Target, coiled-coil-helix-coiled-coil-helix domain-containing protein 7 from Sauria: MTLHRGVIFKVPPQTNIFMPRKLQRLRDHDINPCLVEADASSKCMDKNNYNRDACTLYFLKYKSCKKFWNGIVMQRRKDGIKPDMPTAEEREKILASIGRIPY

Starting antibody Fv: VH: QVQLVQSGAEVKKPGASVKVSCKGSGYNFGRYATHWVRQAPGQRLEWIGEILANIRLIKYNQKFKGRVTLTVDISASTAYMELSSLRSEDTAVYYCARLKSLYTTAPEIWGQGTLVTVSS VL: DVVMTQSPLSLPVTPGEPASISCRSSQSLLDWSGNNYLNWYLQKPGQSPQLLIYGASNRASGVPDRFSGSGSGTDFTLKISRVEAEDVGVYYCMQLFGVPITFGQGTKVEIK

Here is the predicted structure of the unmutated complex.
Amino acid sequence: MTLHRGVIFKVPPQTNIFMPRKLQRLRDHDINPCLVEADASSKCMDKNNYNRDACTLYFLKYKSCKKFWNGIVMQRRKDGIKPDMPTAEEREKILASIGRIPY
Amino acid sequence: QVQLVQSGAEVKKPGASVKVSCKGSGYNFGRYATHWVRQAPGQRLEWIGEILANIRLIKYNQKFKGRVTLTVDISASTAYMELSSLRSEDTAVYYCARLKSLYTTAPEIWGQGTLVTVSS
Amino acid sequence: DVVMTQSPLSLPVTPGEPASISCRSSQSLLDWSGNNYLNWYLQKPGQSPQLLIYGASNRASGVPDRFSGSGSGTDFTLKISRVEAEDVGVYYCMQLFGVPITFGQGTKVEIK
């Protein structure tokens, strides 16, 4: 089953094998499950001359996304499951099991 | 064959509780969310909530939060919806369903419905 | 909550003629990936709802090709190219973009 809404933004192969592990990017697909929502919020702000009120629904969607995945991370920590944040592939399976976007 | 089979009709008095069961067969029941939807006579369909035990997801329509409890017995492939403090406006046919979206390849399935009648 | 509004609420038809049902949502159901979270259902008398269309335009397995869905964002349409006697019942749109999942009022299609 492939995730249509979450056609995961393809992350190019690691182009620098010496990049420090602590250098994390908010746009890294495996670390930030809400990249699509963050990009949508940024695009809305760009289109609306940075008028935050015009983009409230996008900010709420992004906040909901983060809240949902944080809940999953907290449950996985309690259960001793690693990694704490599910990989992109695991997240696709979780969303497919739900049958909709829960945020 | 893949199906959802619900418990039989119930007649209840105001203030009572009802527990409707929904047994799935022909698929891995714990891998898919089970949704609950009701329909009062002549009214539109109304979503009650969803449950997916594998990830401990339970969501309720806020209109029912506090009165509805969703549970799953995975070993029996059965979902339950319990509605408490019944009122006459809770008279409806209650359905369980596995819903189809772009996010799943599994076909949509609905139970046959369970009529719950609340009368004094 | 996302409010779903259908039009018309009653649709008498002559067999063999086309039918069209409109559904509007109070919020966009379109994500940035271009997916619309809108399903269409038919509830025949005395039966459970049956899925016709998912994702605004995708026909569910086993649904005749006389049924088609179109639209995006907040405006959606279900079309029946030639209505048959077995198509009578109440048609619902449903959004699953957000919780709570919500349905339209229904459109009762009947033979005149």

The site combined helical surface with a target loop running from G99 to P102. In the starting design, the heavy chain met target Q75, D79 and much of the stretch from I94 to I101, with heavy-chain E50 forming a salt bridge to target R100. Light-chain aromatics rested on target V36, A40, Y58, K61 and I101. Numbering is sequential along each chain and follows no antibody scheme. Every structure and outcome here was computed, and none was measured.

Light-chain I101Y was a predicted loss for binding. The original CDR-L3 isoleucine only grazed target R100, and the tyrosine mutant could not be placed reliably. The ring may have been too bulky for this spot.

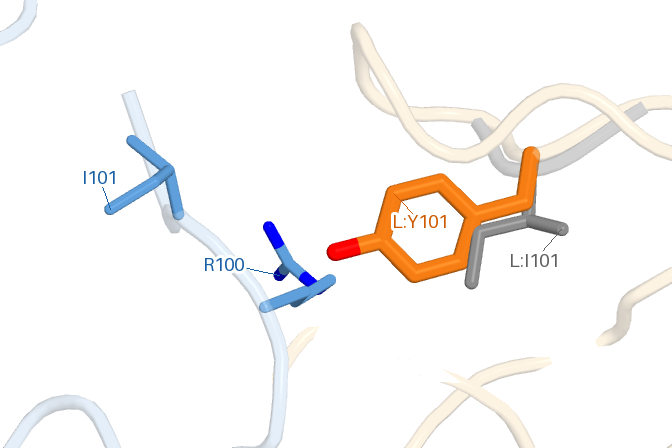
Light-chain I101Y is overlaid on the earlier pose near target R100 and I101, with the old side chain gray, the new one orange and target residues blue. Only one of the repeated predictions is pictured each time, with dashes for its possible hydrogen bonds; the description keeps to bonds found in a majority of the models.

The mutant with heavy-chain R31S + light-chain V99D was predicted to bind more tightly than the baseline. In CDR-L3, a valine that hardly reached target R100 became an aspartate that formed a salt bridge with it. In CDR-H1, position 31 lost its backbone hydrogen bond to target S97.

The pose shifted: heavy-chain H35 gained a hydrogen bond to the backbone of target I98, and heavy-chain W47 packed against R100, although heavy-chain K59 brought a like charge close to that arginine. The new salt bridge was a plausible cause of the gain, but neither mutation was tested alone. Both were carried forward.

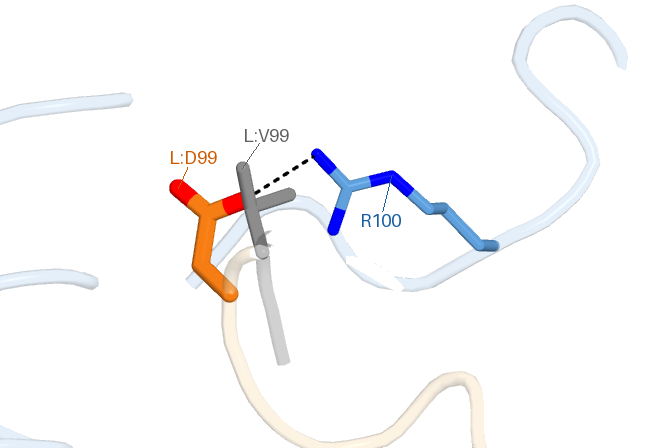
Light-chain V99D is shown with target R100.

The binder with light-chain F97Y roughly matched the baseline in predicted binding and was not kept. Both CDR-L3 residues lay against target K61 and hydrogen-bonded to it through their backbone, so the hydroxyl appeared to add nothing.

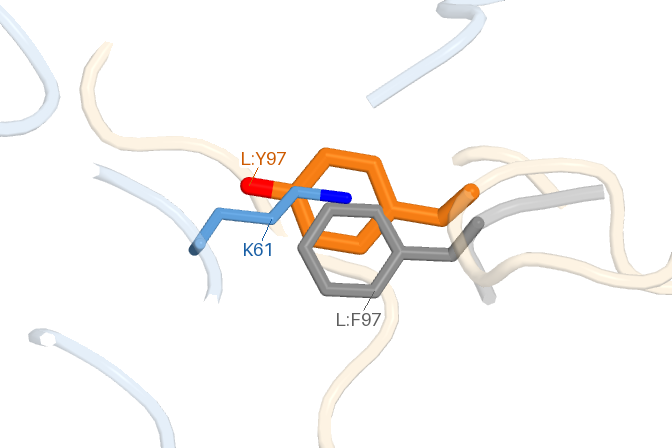
Light-chain F97Y is shown with target K61.

Heavy-chain A33H seemed to hurt modelled binding badly. The CDR-H1 alanine had packed against target I98 and shared a backbone-to-backbone hydrogen bond with S97, whereas histidine gave no trustworthy complex. Such a close approach of main chains probably left no room for a ring.

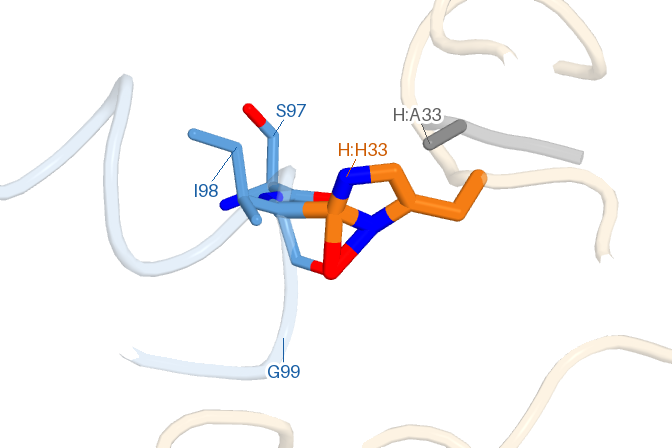
Heavy-chain A33H is shown with target S97, I98 and G99.

The effect of heavy-chain A33Q on computed binding was a large reduction. Again, no dependable pose replaced alanine's fit against target S97 and I98. That a flexible side chain also failed suggested a limit on size, though polarity may have contributed.

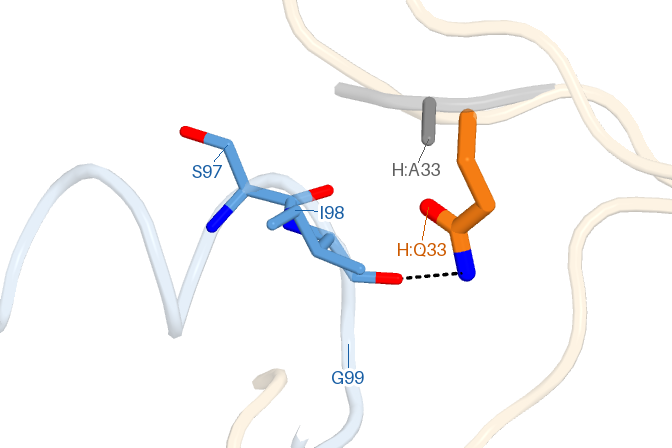
Heavy-chain A33Q is shown with target S97, I98 and G99.

Heavy-chain I55E + R56Y was a large predicted loss. In CDR-H2, I55 had packed against target I72 and I98, while R56 lay along target Q75 and paired with D79. The mutant's placement was uncertain. Putting a charge on a hydrophobic patch and removing a salt bridge could each have been costly.

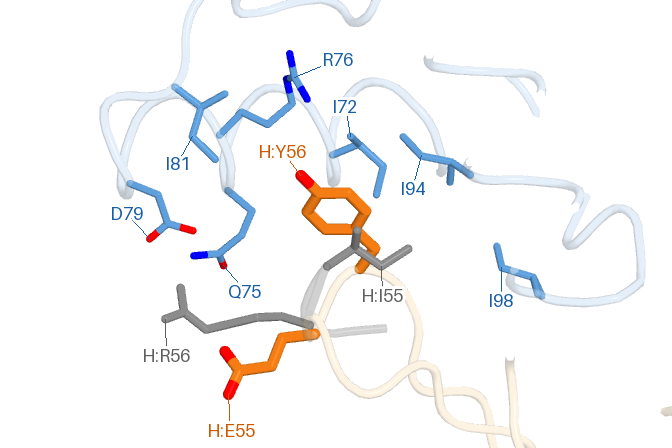
Heavy-chain I55E + R56Y is overlaid on the earlier pose near target I72, Q75, D79, I94 and I98.

The heavy-chain L99N mutant was expected to bind less tightly than the baseline. This CDR-H3 leucine only brushed target G99, yet asparagine left the complex poorly defined. The contacts did not explain the loss; the leucine may have supported the shape of its own loop.

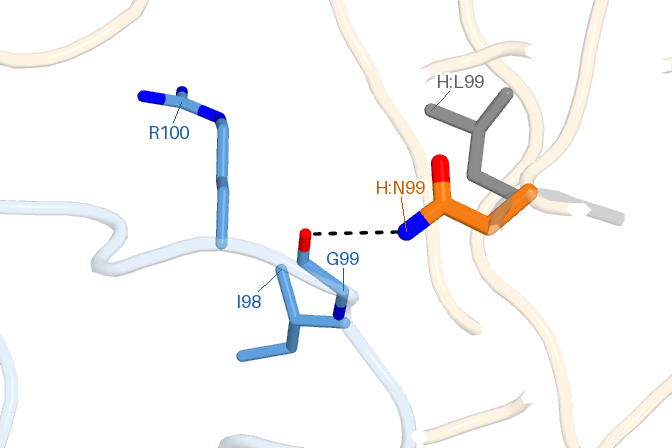
Heavy-chain L99N is shown with target I98, G99 and R100.

The binder with light-chain I101L was predicted to be about level with the baseline. Leucine packed against target R100 as isoleucine had. Heavy-chain S101 traded packing against target G99 for a hydrogen bond to its backbone, while heavy-chain H35 lost its bond to target I98 and heavy-chain W47 its contact with R100. A similar aliphatic side chain seemed acceptable, but isoleucine stayed.

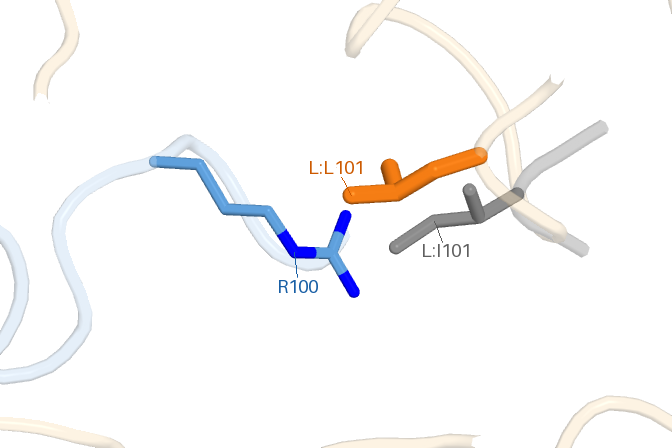
Light-chain I101L is shown with target R100.

Heavy-chain S31I appeared to weaken computed binding. Both residues made only marginal contact with target S97, but heavy-chain W47 came away from target R100. Nothing local accounted for the result, though a hydrophobic group with little to pack against may have been unfavorable.

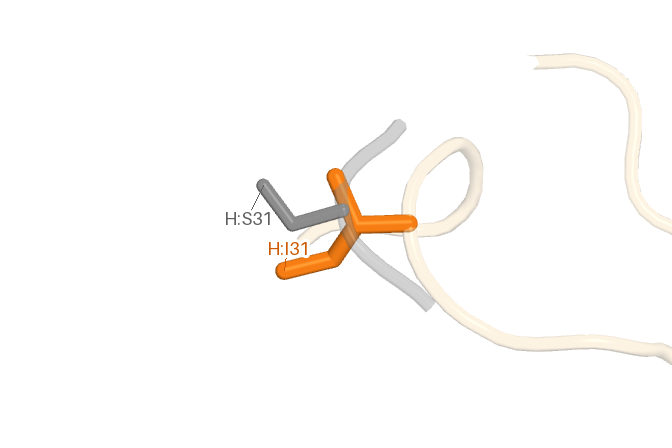
Heavy-chain S31I is shown with no target residue close enough to draw.

The predicted effect of heavy-chain I55P was an improvement, and this mutant became the baseline. Proline kept the contact with target I72 and exchanged I98 for I94. Next to it, heavy-chain R56 gained a backbone hydrogen bond to target Q75, and heavy-chain L57 settled against target F68 and I72. Proline restricts the backbone and may have held CDR-H2 in a shape suited to these helices.

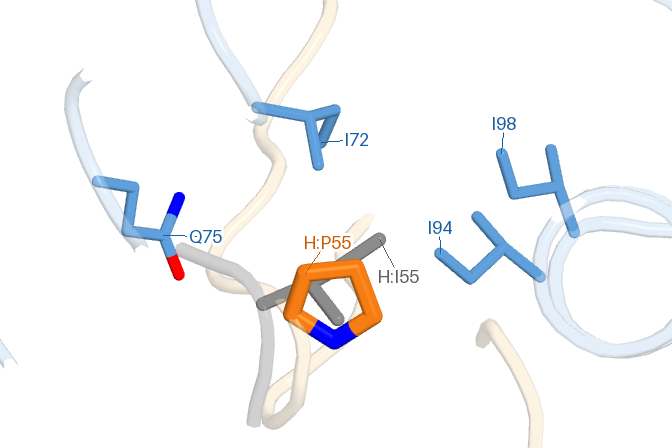
Heavy-chain I55P is shown with target I72, Q75, I94 and I98.

Heavy-chain T104F was a loss for modelled binding. Threonine and phenylalanine alike just skimmed target A96 from CDR-H3. The ring found no new packing, and the contacts offered no clear reason for the decline.

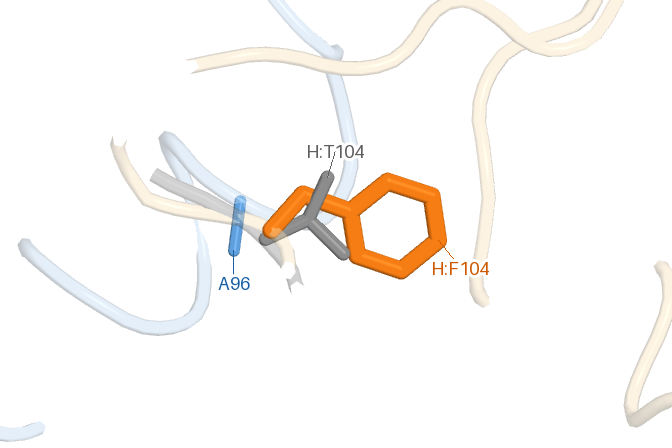
Heavy-chain T104F is shown with target A96.

The mutant with heavy-chain K59W + light-chain F97E was computed to bind less tightly than the baseline. In CDR-H2, tryptophan removed the like charge near target R100 and packed against target I98 and P102. Glutamate replaced phenylalanine's packing and backbone hydrogen bond at target K61 with a salt bridge.

The pose also moved, bringing heavy-chain L99 and L102 onto target G99 and A96, respectively. However, heavy-chain H35 lost its bond to target I98, heavy-chain E50 its packing against target R100, and light-chain Y37 its contact with target I101. These losses may have outweighed the gains, though neither mutation could be blamed alone.

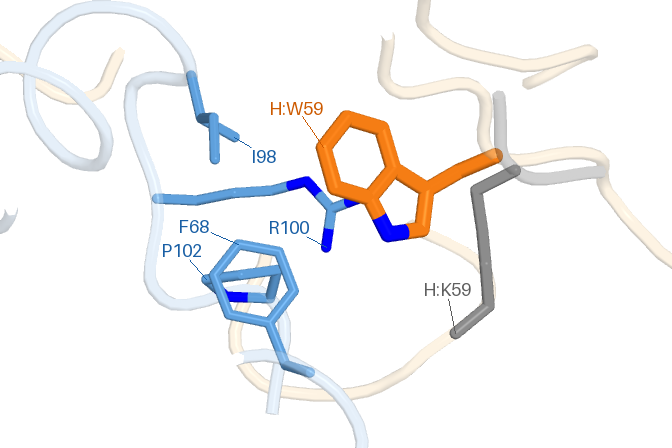
Heavy-chain K59W is shown with target F68, I98, R100 and P102.

The binder with heavy-chain P55Q fell far below the baseline in predicted binding. Proline had sat against target I72 and I94, and glutamine yielded no convincing arrangement. Together with the earlier glutamate-bearing mutant, this suggested that the patch preferred a nonpolar partner.

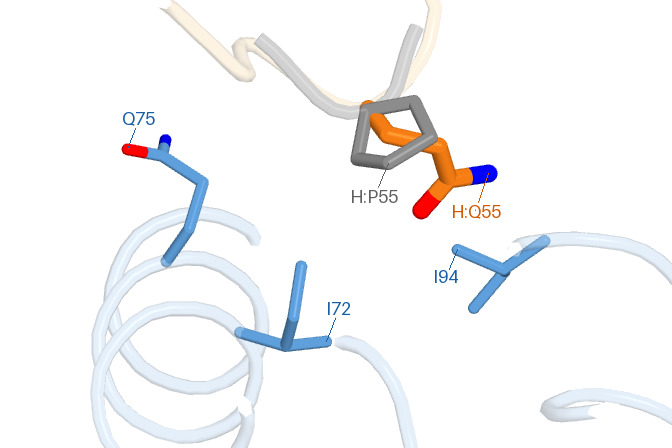
Heavy-chain P55Q is shown with target I72, Q75 and I94.

Heavy-chain R56H + light-chain W32S seemed to hurt modelled binding. Histidine kept the backbone hydrogen bond to target Q75 but lost arginine's packing there and its salt bridge to D79. In CDR-L1, tryptophan had covered target A40 and Y58, whereas serine scarcely reached V36. Heavy-chain E50 also stopped packing against target R100. Either shortened side chain could have caused the loss.

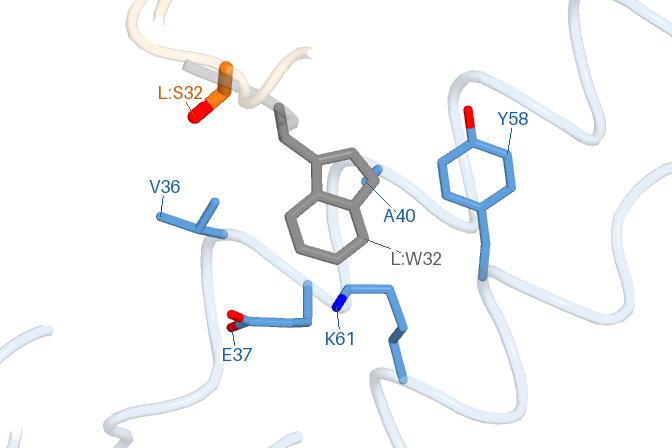
Light-chain W32S is shown with target V36, E37, A40, Y58 and K61.

The effect of light-chain I101D on predicted binding was a steep reduction. Isoleucine had packed against target R100, and the aspartate mutant could not be positioned with confidence. Despite the nearby positive charge, this position apparently needed a medium-sized aliphatic group, since leucine was tolerated and tyrosine was not.

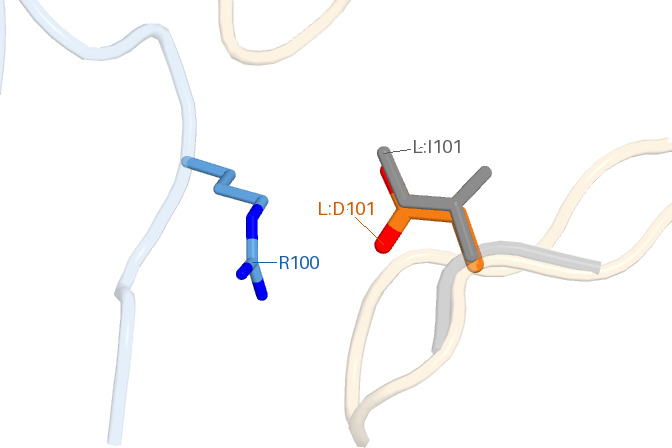
Light-chain I101D is overlaid on the earlier pose near target R100.

Heavy-chain S31N + H35E was a large loss for computed binding. In the baseline's CDR-H1, the S31 backbone hydrogen-bonded to target S97, and H35 to the backbone of target I98. No reliable pose emerged for the mutant. Glutamate would normally be unable to donate a hydrogen bond as histidine can, but its effect was not separated from that of asparagine.

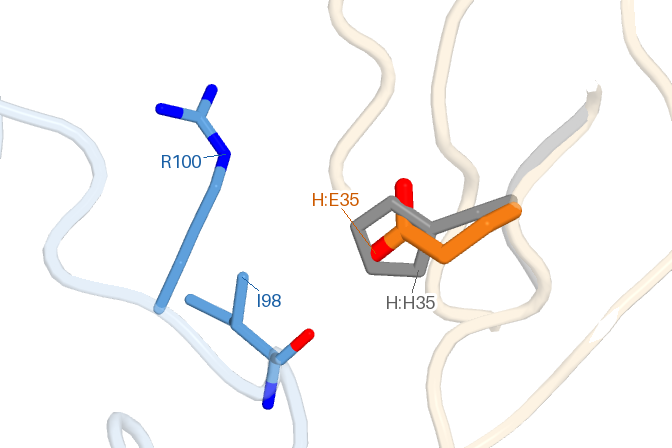
Heavy-chain H35E is overlaid on the earlier pose near target I98 and R100.

The light-chain Y37W mutant was predicted to bind more tightly than the baseline and was kept. The CDR-L1 tyrosine had packed against target I101, and tryptophan reached R100 as well. Light-chain L96 gained a backbone-to-backbone hydrogen bond with target I101, light-chain F97 packed against that same residue, and heavy-chain Y103 met target E92. The broader ring probably seated the target loop more snugly.

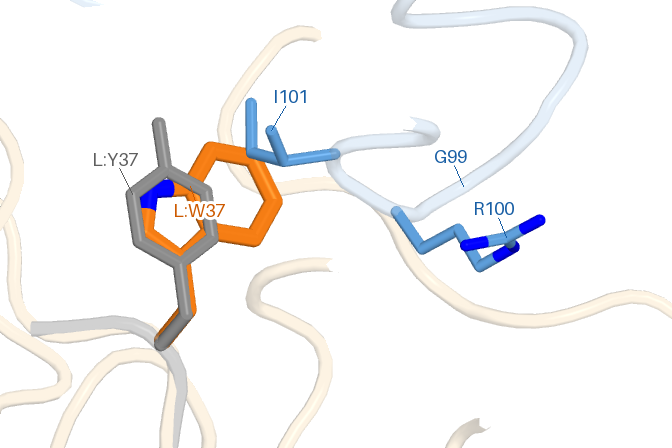
Light-chain Y37W is shown near target G99, R100 and I101, with the old binder overlaid on the new pose.

The best design overall carried heavy-chain R31S + I55P and light-chain Y37W + V99D. Its predicted binding was far better than that of the starting design, and its interface was modelled with moderate confidence.

Final design: VH: QVQLVQSGAEVKKPGASVKVSCKGSGYNFGSYATHWVRQAPGQRLEWIGEILANPRLIKYNQKFKGRVTLTVDISASTAYMELSSLRSEDTAVYYCARLKSLYTTAPEIWGQGTLVTVSS VL: DVVMTQSPLSLPVTPGEPASISCRSSQSLLDWSGNNWLNWYLQKPGQSPQLLIYGASNRASGVPDRFSGSGSGTDFTLKISRVEAEDVGVYYCMQLFGDPITFGQGTKVEIK

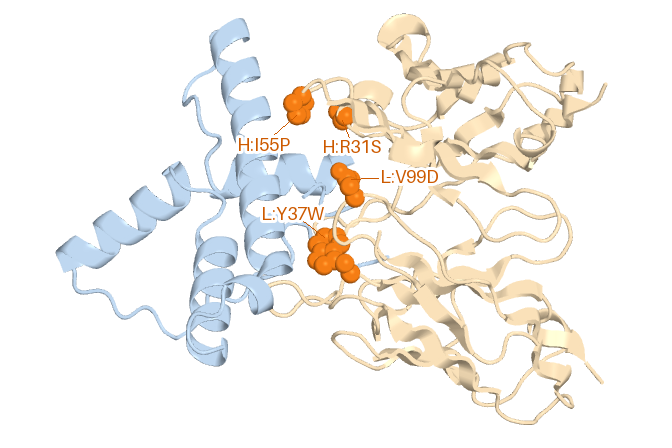
The whole final complex is shown with the target pale blue, the binder pale orange and the side chains that differ from the start as orange spheres.

The predictions favored a binder that surrounded target R100 with both charge and packing. Acids suited heavy-chain 50 and light-chain 99, tryptophans suited heavy-chain 47 and light-chain 37, and isoleucine or leucine suited light-chain 101. Hydrogen bonds from heavy-chain A33 and H35 and light-chain L96 held the neighboring target backbone. Along the helices, the favored residues were proline at heavy-chain 55 for target I72 and I94, arginine at heavy-chain 56 for target Q75 and D79, and aromatics at light-chain 32 and 97. The evidence for heavy-chain 35 and 56 and light-chain 32 and 99 came from paired mutations, while heavy-chain 47 and 50 and light-chain 96 were never varied.

The predictions argued against larger residues at heavy-chain 33, polar ones at heavy-chain 55 and 99, and an acid or aromatic ring at light-chain 101. They also disfavored added hydrophobic bulk at heavy-chain 31 and 104, where it found little target surface to cover.